# Designing a minibinder for an Actinotalea caeni enzyme

The target is a mycothiol-dependent enzyme of the maleylpyruvate isomerase family, from Actinotalea caeni.

Target sequence: MTDWVRVYADGVAAVAALVTTLTDDELTTAVPATPAWTVHDVVAHLAGTAVDATTDQMDGAPGAAWTQRQVEERRDAEVAELVAELRGTLPSMTPVIEASQPPRLVWNLVVHLTDLTEALGRPAPAPELWQPVLAALRDLVPEPLRGADDYELFRVLFSRRSRAQVAALAGGAQVGDVGVFGGRDDDQPRADAG

Starting binder: SVEELNEELREIVEEGAERGESREEVLARLREQIAEFFDAMSESERNKAIEEARFLIVKSLSPEIREAFHEYIREHDDYPW

Here is the predicted structure of the unmutated complex.
Amino acid sequence: MTDWVRVYADGVAAVAALVTTLTDDELTTAVPATPAWTVHDVVAHLAGTAVDATTDQMDGAPGAAWTQRQVEERRDAEVAELVAELRGTLPSMTPVIEASQPPRLVWNLVVHLTDLTEALGRPAPAPELWQPVLAALRDLVPEPLRGADDYELFRVLFSRRSRAQVAALAGGAQVGDVGVFGGRDDDQPRADAG
Amino acid sequence: SVEELNEELREIVEEGAERGESREEVLARLREQIAEFFDAMSESERNKAIEEARFLIVKSLSPEIREAFHEYIREHDDYPW
Repeated sequence: MTDWVRVYADGVAAVAALVTTLTDDELTTAVPATPAWTVHDVVAHLAGTAVDATTDQMDGAPGAAWTQRQVEERRDAEVAELVAELRGTLPSMTPVIEASQPPRLVWNLVVHLTDLTEALGRPAPAPELWQPVLAALRDLVPEPLRGADDYELFRVLFSRRSRAQVAALAGGAQVGDVGVFGGRDDDQPRADAG
Repeated sequence: SVEELNEELREIVEEGAERGESREEVLARLREQIAEFFDAMSESERNKAIEEARFLIVKSLSPEIREAFHEYIREHDDYPW
């Protein structure tokens, strides 16, 4: 049984460690996985989601208006304030995560953390963060992709690889649009394999 | 419910195979059923149902269902994950 509360807490710590070292130029970089959002916007979304989930501000969730409000409300926040806000929700997130089936808030955090590491050319998050997410969704992987690298499968399942990248992973086989958010044609940066 | 939609979509694919329908005939029926289900909802209700469906309907592993579903959400899904 995956301890999703622990995965979330460790993911928050990893977000904090990553983003508190970034320059203003890095914080304003567009994130290729979510190209409408900068690094700062992604962190604002993570903080806003955590606050909303723990204060029952879930009207319209999930949806563009809900996420846009999260980002707009935090547009002028320093990244340290966003991290403090996100960390501050941890005591209240335990019952929220335990009640979640499936734990999409945890998956959302891990996927976006990984979006950030790829956007910034940093090493992938610790496997203990993303491997449980892949394990929960492994039955979605069609046969031609079964031999592909697990980190790449995790990214494919969340639509973080282009159709060309997926085809290459499948040895040229046609597998259709596998990711849960559909297909994309824009090639995505890859984290170091190591 | 999204679970009922998923069963209806699987039935469309199974019936199409039994009847010898072309891929395009099956897709047309899937598109119609998906639109009928989601277009009746308010925007807020639709967003919740689509998120639930992403993780349920894709589990079917039917390429036709995934194609029809993702075609629909490309026109209606405007929030980032």

All structures and binding outcomes here are computed predictions, not measurements.

## Helix 4 and the target's loop around V180

Q: In round 1, what does H70Q do in the binder's helix 4?

A: Computed binding goes down. H70 hydrogen-bonds to the backbone of target G179 and rests against G182, whereas glutamine only grazes this loop. Binder L61 also loses contact with target L140. The starting design stays.

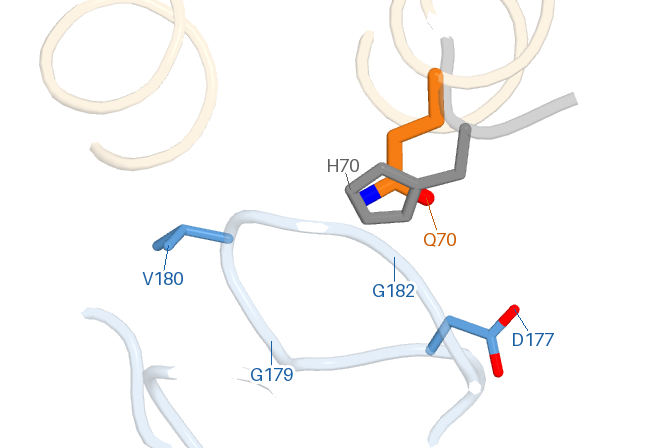
H70Q near target D177, G179, V180 and G182, with the old side chain gray, the new one orange and the target's residues blue. The close-ups each come from a single predicted structure, whose polar contacts are dashed; the text follows the consensus of the predictions, so the two can differ.

Q: Round 2 tries H70F at the same position. What happens?

A: The predicted effect is positive. Phenylalanine gives up the hydrogen bond but lies against target V180, F181 and G182. A nonpolar ring probably suits this hydrophobic patch better than histidine does. H70F becomes part of the best design so far.

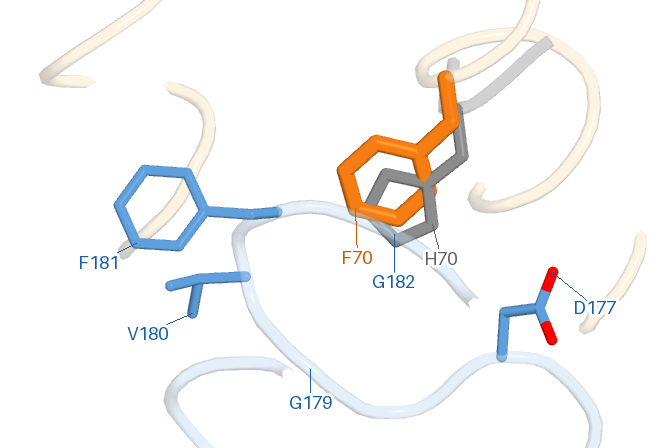
H70F beside target G179, V180, F181 and G182.

## Helix 3 and the binder's tail

Q: Round 3 pairs E51M in helix 3 with Y79P in the tail. How does the pair fare?

A: Computed binding goes up, and both swaps are kept. E51 touches target P62 and R104, while methionine touches P62 and F181, plausible partners for a flexible, nonpolar chain. Proline keeps the tyrosine's contacts with target G63 and A64 but drops P62 and T67.

Nearby, binder P80 reaches target A36, and binder W81 trades target W107 and N108 for H45. Neither swap is tested alone, so the credit belongs to the pair.

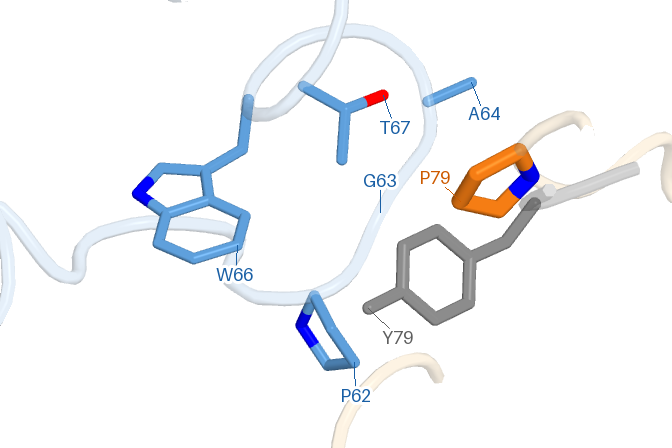
Y79P beside target P62, G63, A64 and T67.

Q: What comes of E43P, at the start of helix 3, in round 4?

A: Predicted binding is about the same. Neither residue makes lasting contact with the target, although binder V58 gains a contact with target V180. Proline is often tolerated in a helix's first turn, which may apply here. The swap is set aside.

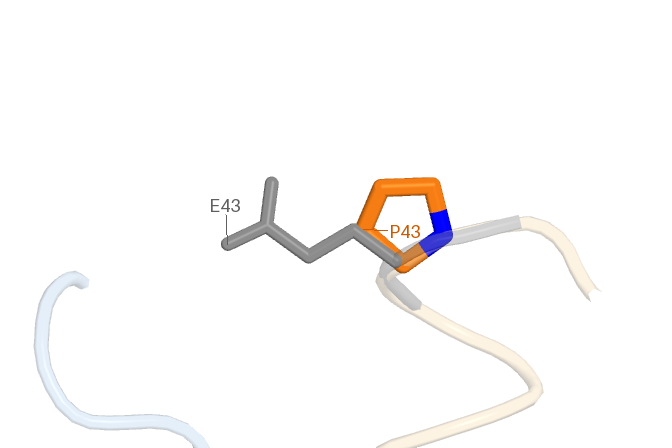
E43P, with no target residue close enough to draw.

Q: Round 5 combines E43P with N47V in helix 3, L61G in the following loop and I73A in helix 4. What is the result?

A: The predicted effect is positive, and all four swaps carry forward. N47 hydrogen-bonds to the backbone of target G60 and touches G63. Valine exchanges that bond for nonpolar contact with target P62, keeping G63.

Binder positions 43 and 73 stay off the target, and G61 loses the leucine's faint contact with target L140. Meanwhile, binder V58 settles against target L140, V178 and V180. Closer hydrophobic packing may explain the gain, but no single swap can claim it.

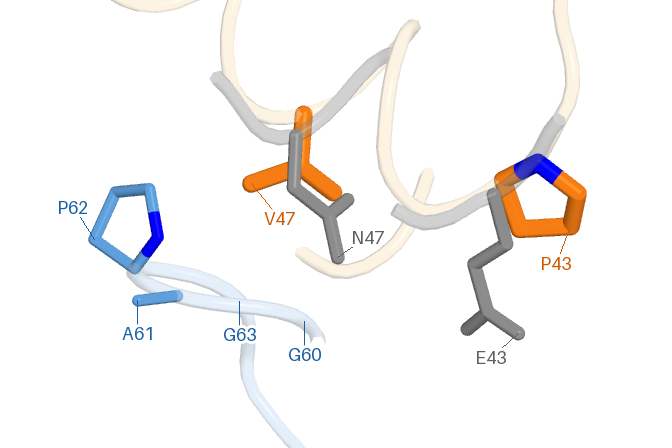
N47V and E43P, with target G60, A61, P62 and G63.

Q: How does S42P, in the loop just before helix 3, perform in round 6?

A: Computed binding holds roughly level. Neither serine nor proline engages the target steadily, so the position seems to have little influence on the interface. S42 stays.

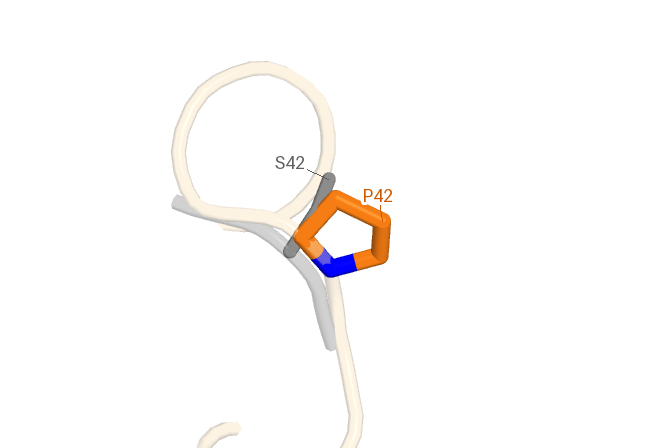
S42P, with no target residue near enough to show.

## Where helices 3 and 4 meet the target

Q: Round 7 puts F55Y in helix 3 and F70M in helix 4. What follows?

A: Computed binding goes down sharply, and both swaps are dropped. Y55 keeps the phenylalanine's target neighbors R104, W107, L137 and V180, and M70 still meets target V180, F181 and G182. Binder R66 loses its hydrogen bond to the backbone of target V175, while binder S44 gains one to target D59.

These contacts do not explain so large a fall. Burying a hydroxyl at position 55 or losing the ring at 70 could be costly.

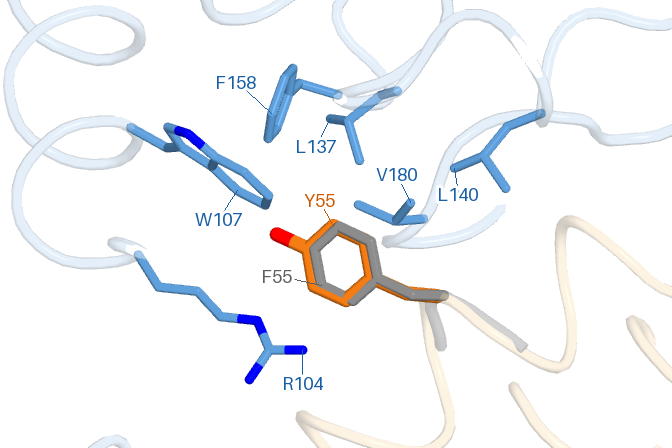
F55Y among target R104, W107, L137 and V180.

Q: What does R66K, in helix 4, do in round 8?

A: Computed binding goes up, and K66 joins the best design so far. Arginine hydrogen-bonds to the backbone of target V175 and D177, while lysine retains the positive charge and the D177 bond. Elsewhere, binder S44 gains hydrogen bonds to target D59 and the backbone of G60. The binder may sit a little differently, since the local contacts alone do not account for the gain.

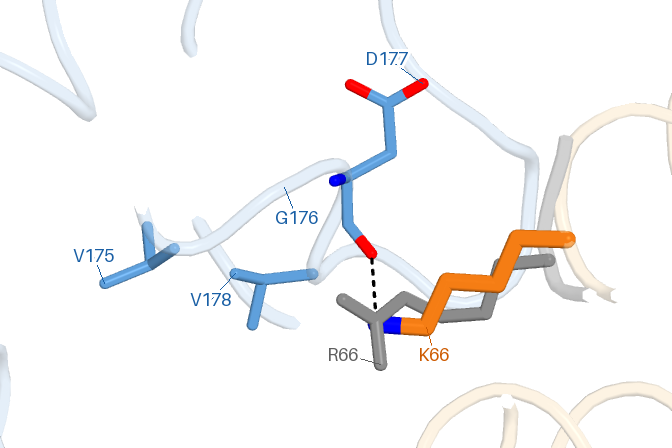
R66K beside target V175, G176, D177 and V178.

## The tail and helix 4

Q: Round 9 changes the tail with D77M and P79L. What is the effect?

A: The predicted effect is strongly negative. D77 nestles against target G63 and A64 and hydrogen-bonds to the backbone of A64 and A65, as aspartate often does at the start of a helix. Methionine keeps only the bond between its own backbone and that of A64.

P79, which by now touches target G63, A64 and T67, becomes a leucine that just brushes P62. Binder S44 loses its hydrogen bonds, and binder M51 loses a contact it has regained with target R104. The pair probably loosens the tail's fit, and neither swap is kept.

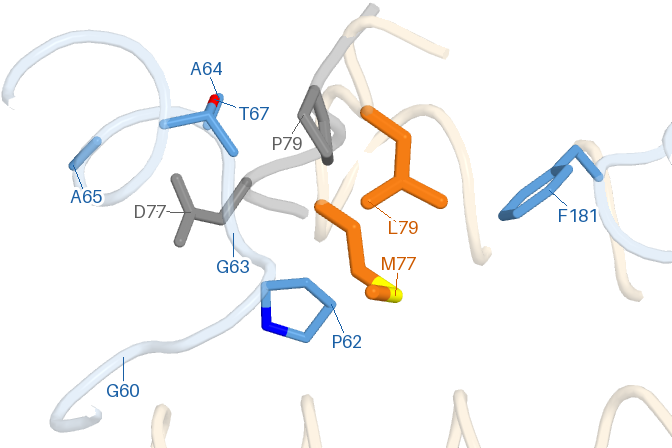
P79L and D77M near target P62, G63, A64, A65 and T67.

Q: What about F70I with the tail swap D78E, in round 10?

A: Computed binding drops steeply, so the pair is discarded. Isoleucine keeps target F181 and G182 but misses V180, and either acid at position 78 only skims target A64. Binder R74 gains hydrogen bonds to the backbone of target F181 and G183, but binder S44 and M51 suffer the same losses as in round 9. The missing ring is a plausible cause, though D78E may contribute.

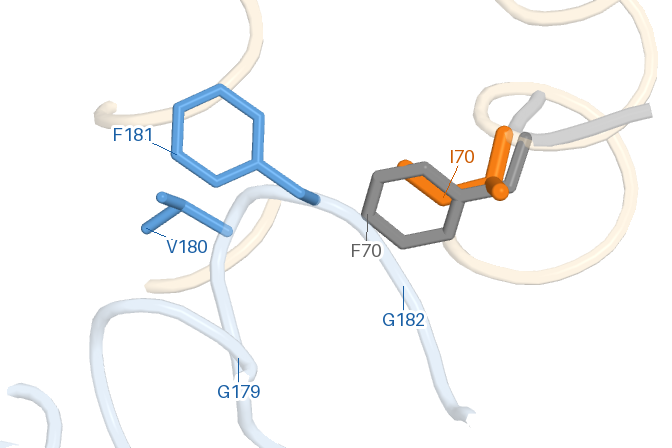
F70I beside target G179, V180, F181 and G182.

## The middle of helix 3 and its surroundings

Q: Round 11 brings together R54H in helix 3, F70Y, D78F and P80G. How do they fare?

A: Predicted binding goes far down, and none is kept. The variant has no reliable placement on the target, so only the old contacts can be read. R54 hydrogen-bonds to the backbone of target V180 and lies along V180 and F181, a patch binder F70 shares. P80 rests on target A36 and W37, while binder D78 hardly engages. Any of the swaps could share the blame.

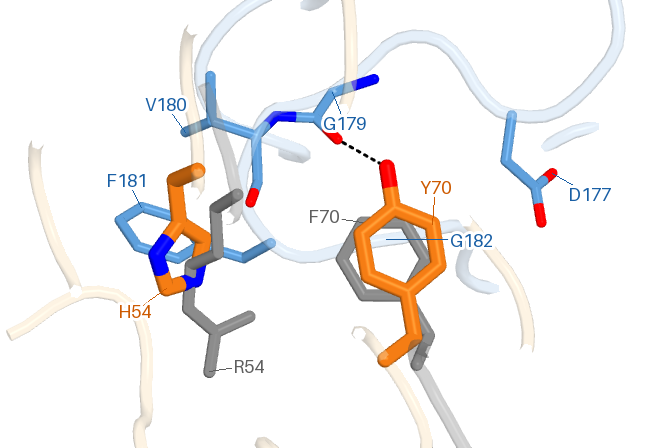
F70Y and R54H, with target G179, V180, F181 and G182.

Q: In round 12, what do R54K, F55Y, F70Y and P79K do together?

A: Their predicted effect is heavily negative, and the best design so far stands. K54 still touches target V180 and F181 but lacks arginine's backbone hydrogen bond. Both tyrosines keep their predecessors' neighbors, and Y70 adds a hydrogen bond to the backbone of target V180.

K79 leaves target G63, A64 and T67 for P62 and a hydrogen bond to N108. Binder P80 loses target A36 and W37, and binder V47 loses target G63. The new polar contacts apparently cannot offset the other changes.

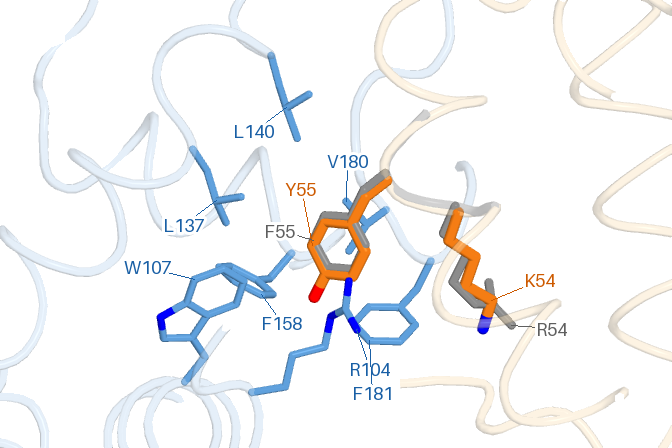
F55Y and R54K, with target R104, W107, L137, V180 and F181.

Q: Round 13 tests R54L alone. What happens?

A: Computed binding falls a long way, and R54 stays. The variant cannot be placed on the target with confidence. Leucine is shorter, and its side chain cannot donate a hydrogen bond to the backbone of target V180. This isolated swap suggests that arginine's reach and polar tip matter here.

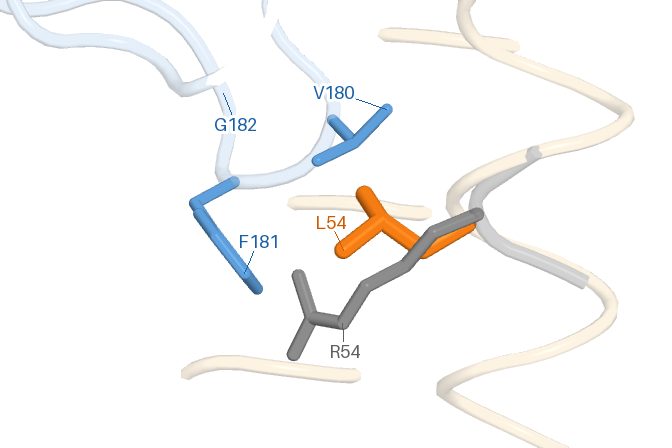
R54L laid onto the earlier design's pose, beside target V180, F181 and G182.

Q: What is the outcome of R54G, F55H, K59E and D77R in round 14?

A: The predicted effect is large and negative, so all four are dropped. No dependable bound structure emerges. In helix 3, K59 touches target L140 and forms a salt bridge with D139, which glutamate would be expected to repel. The binder also loses the hydrogen-bonding side chains of R54 and D77 and the nonpolar ring of F55, so the causes cannot be separated.

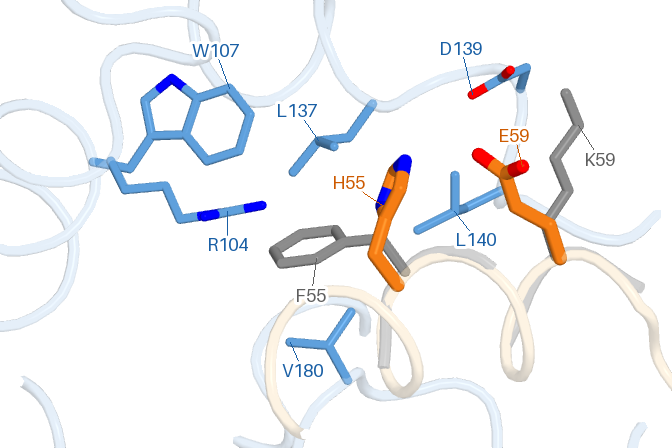
F55H and K59E laid onto the earlier design's pose, with target R104, W107, L137, D139 and L140.

Q: Round 15 tries R54W, F55V, K66N and F70Y. How does this set do?

A: Computed binding goes down severely, and the set is rejected. Its position on the target is too uncertain to assign new contacts. Shorter side chains at binder positions 55 and 66 may fall short of target W107 and D177, respectively. Replacing R54 may also be damaging, as in round 13.

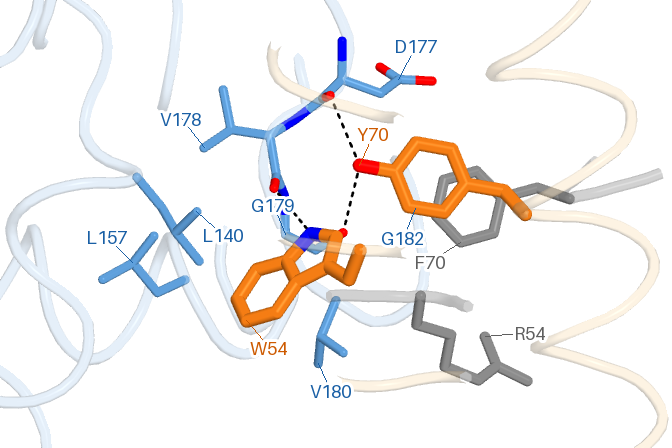
F70Y and R54W, with target L140, D177, V178, V180 and G182.

## The whole interface

The best design overall comes from round 8 and is predicted to bind far better than the start. It carries E43P, N47V, E51M, L61G, R66K, H70F, I73A and Y79P.

Final binder: SVEELNEELREIVEEGAERGESREEVLARLREQIAEFFDAMSPSERVKAIMEARFLIVKSGSPEIKEAFFEYAREHDDPPW

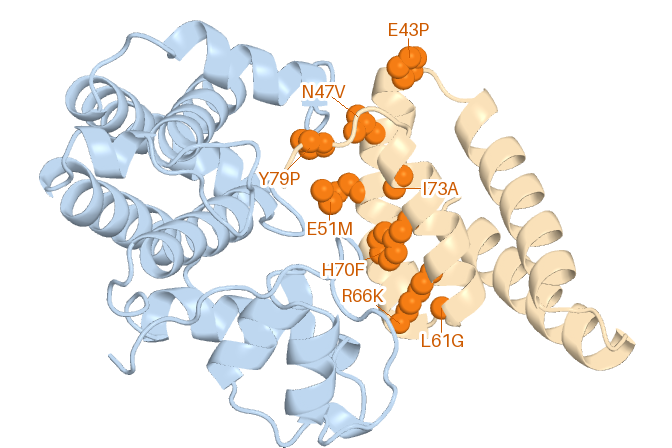
The final complex, with the target pale blue, the binder pale orange and side chains that differ from the start as orange spheres.

Along the target's loop from D177 to G182, the predictions favor a binder with arginine at 54 and lysine at 66 for hydrogen bonds to the backbone, and phenylalanine at 70 for packing. Single swaps support each choice.

With less direct evidence, they favor a nonpolar face on helix 3, made of V47, M51, F55 and V58. Binder S44 and K59 flank it, pairing with target D59 and D139, respectively. The favored tail has D77 bonding to the backbone of target A64 and A65, followed by the binder's P79, P80 and W81 lying against the target.

The predictions argue against leucine at 54 and glutamine at 70. Other replacements of R54, F55 or F70, including tyrosine for either ring, fare badly but are tested only in combinations. The same caution applies to reversing the charge at 59 and to replacing D77 or the tail's prolines.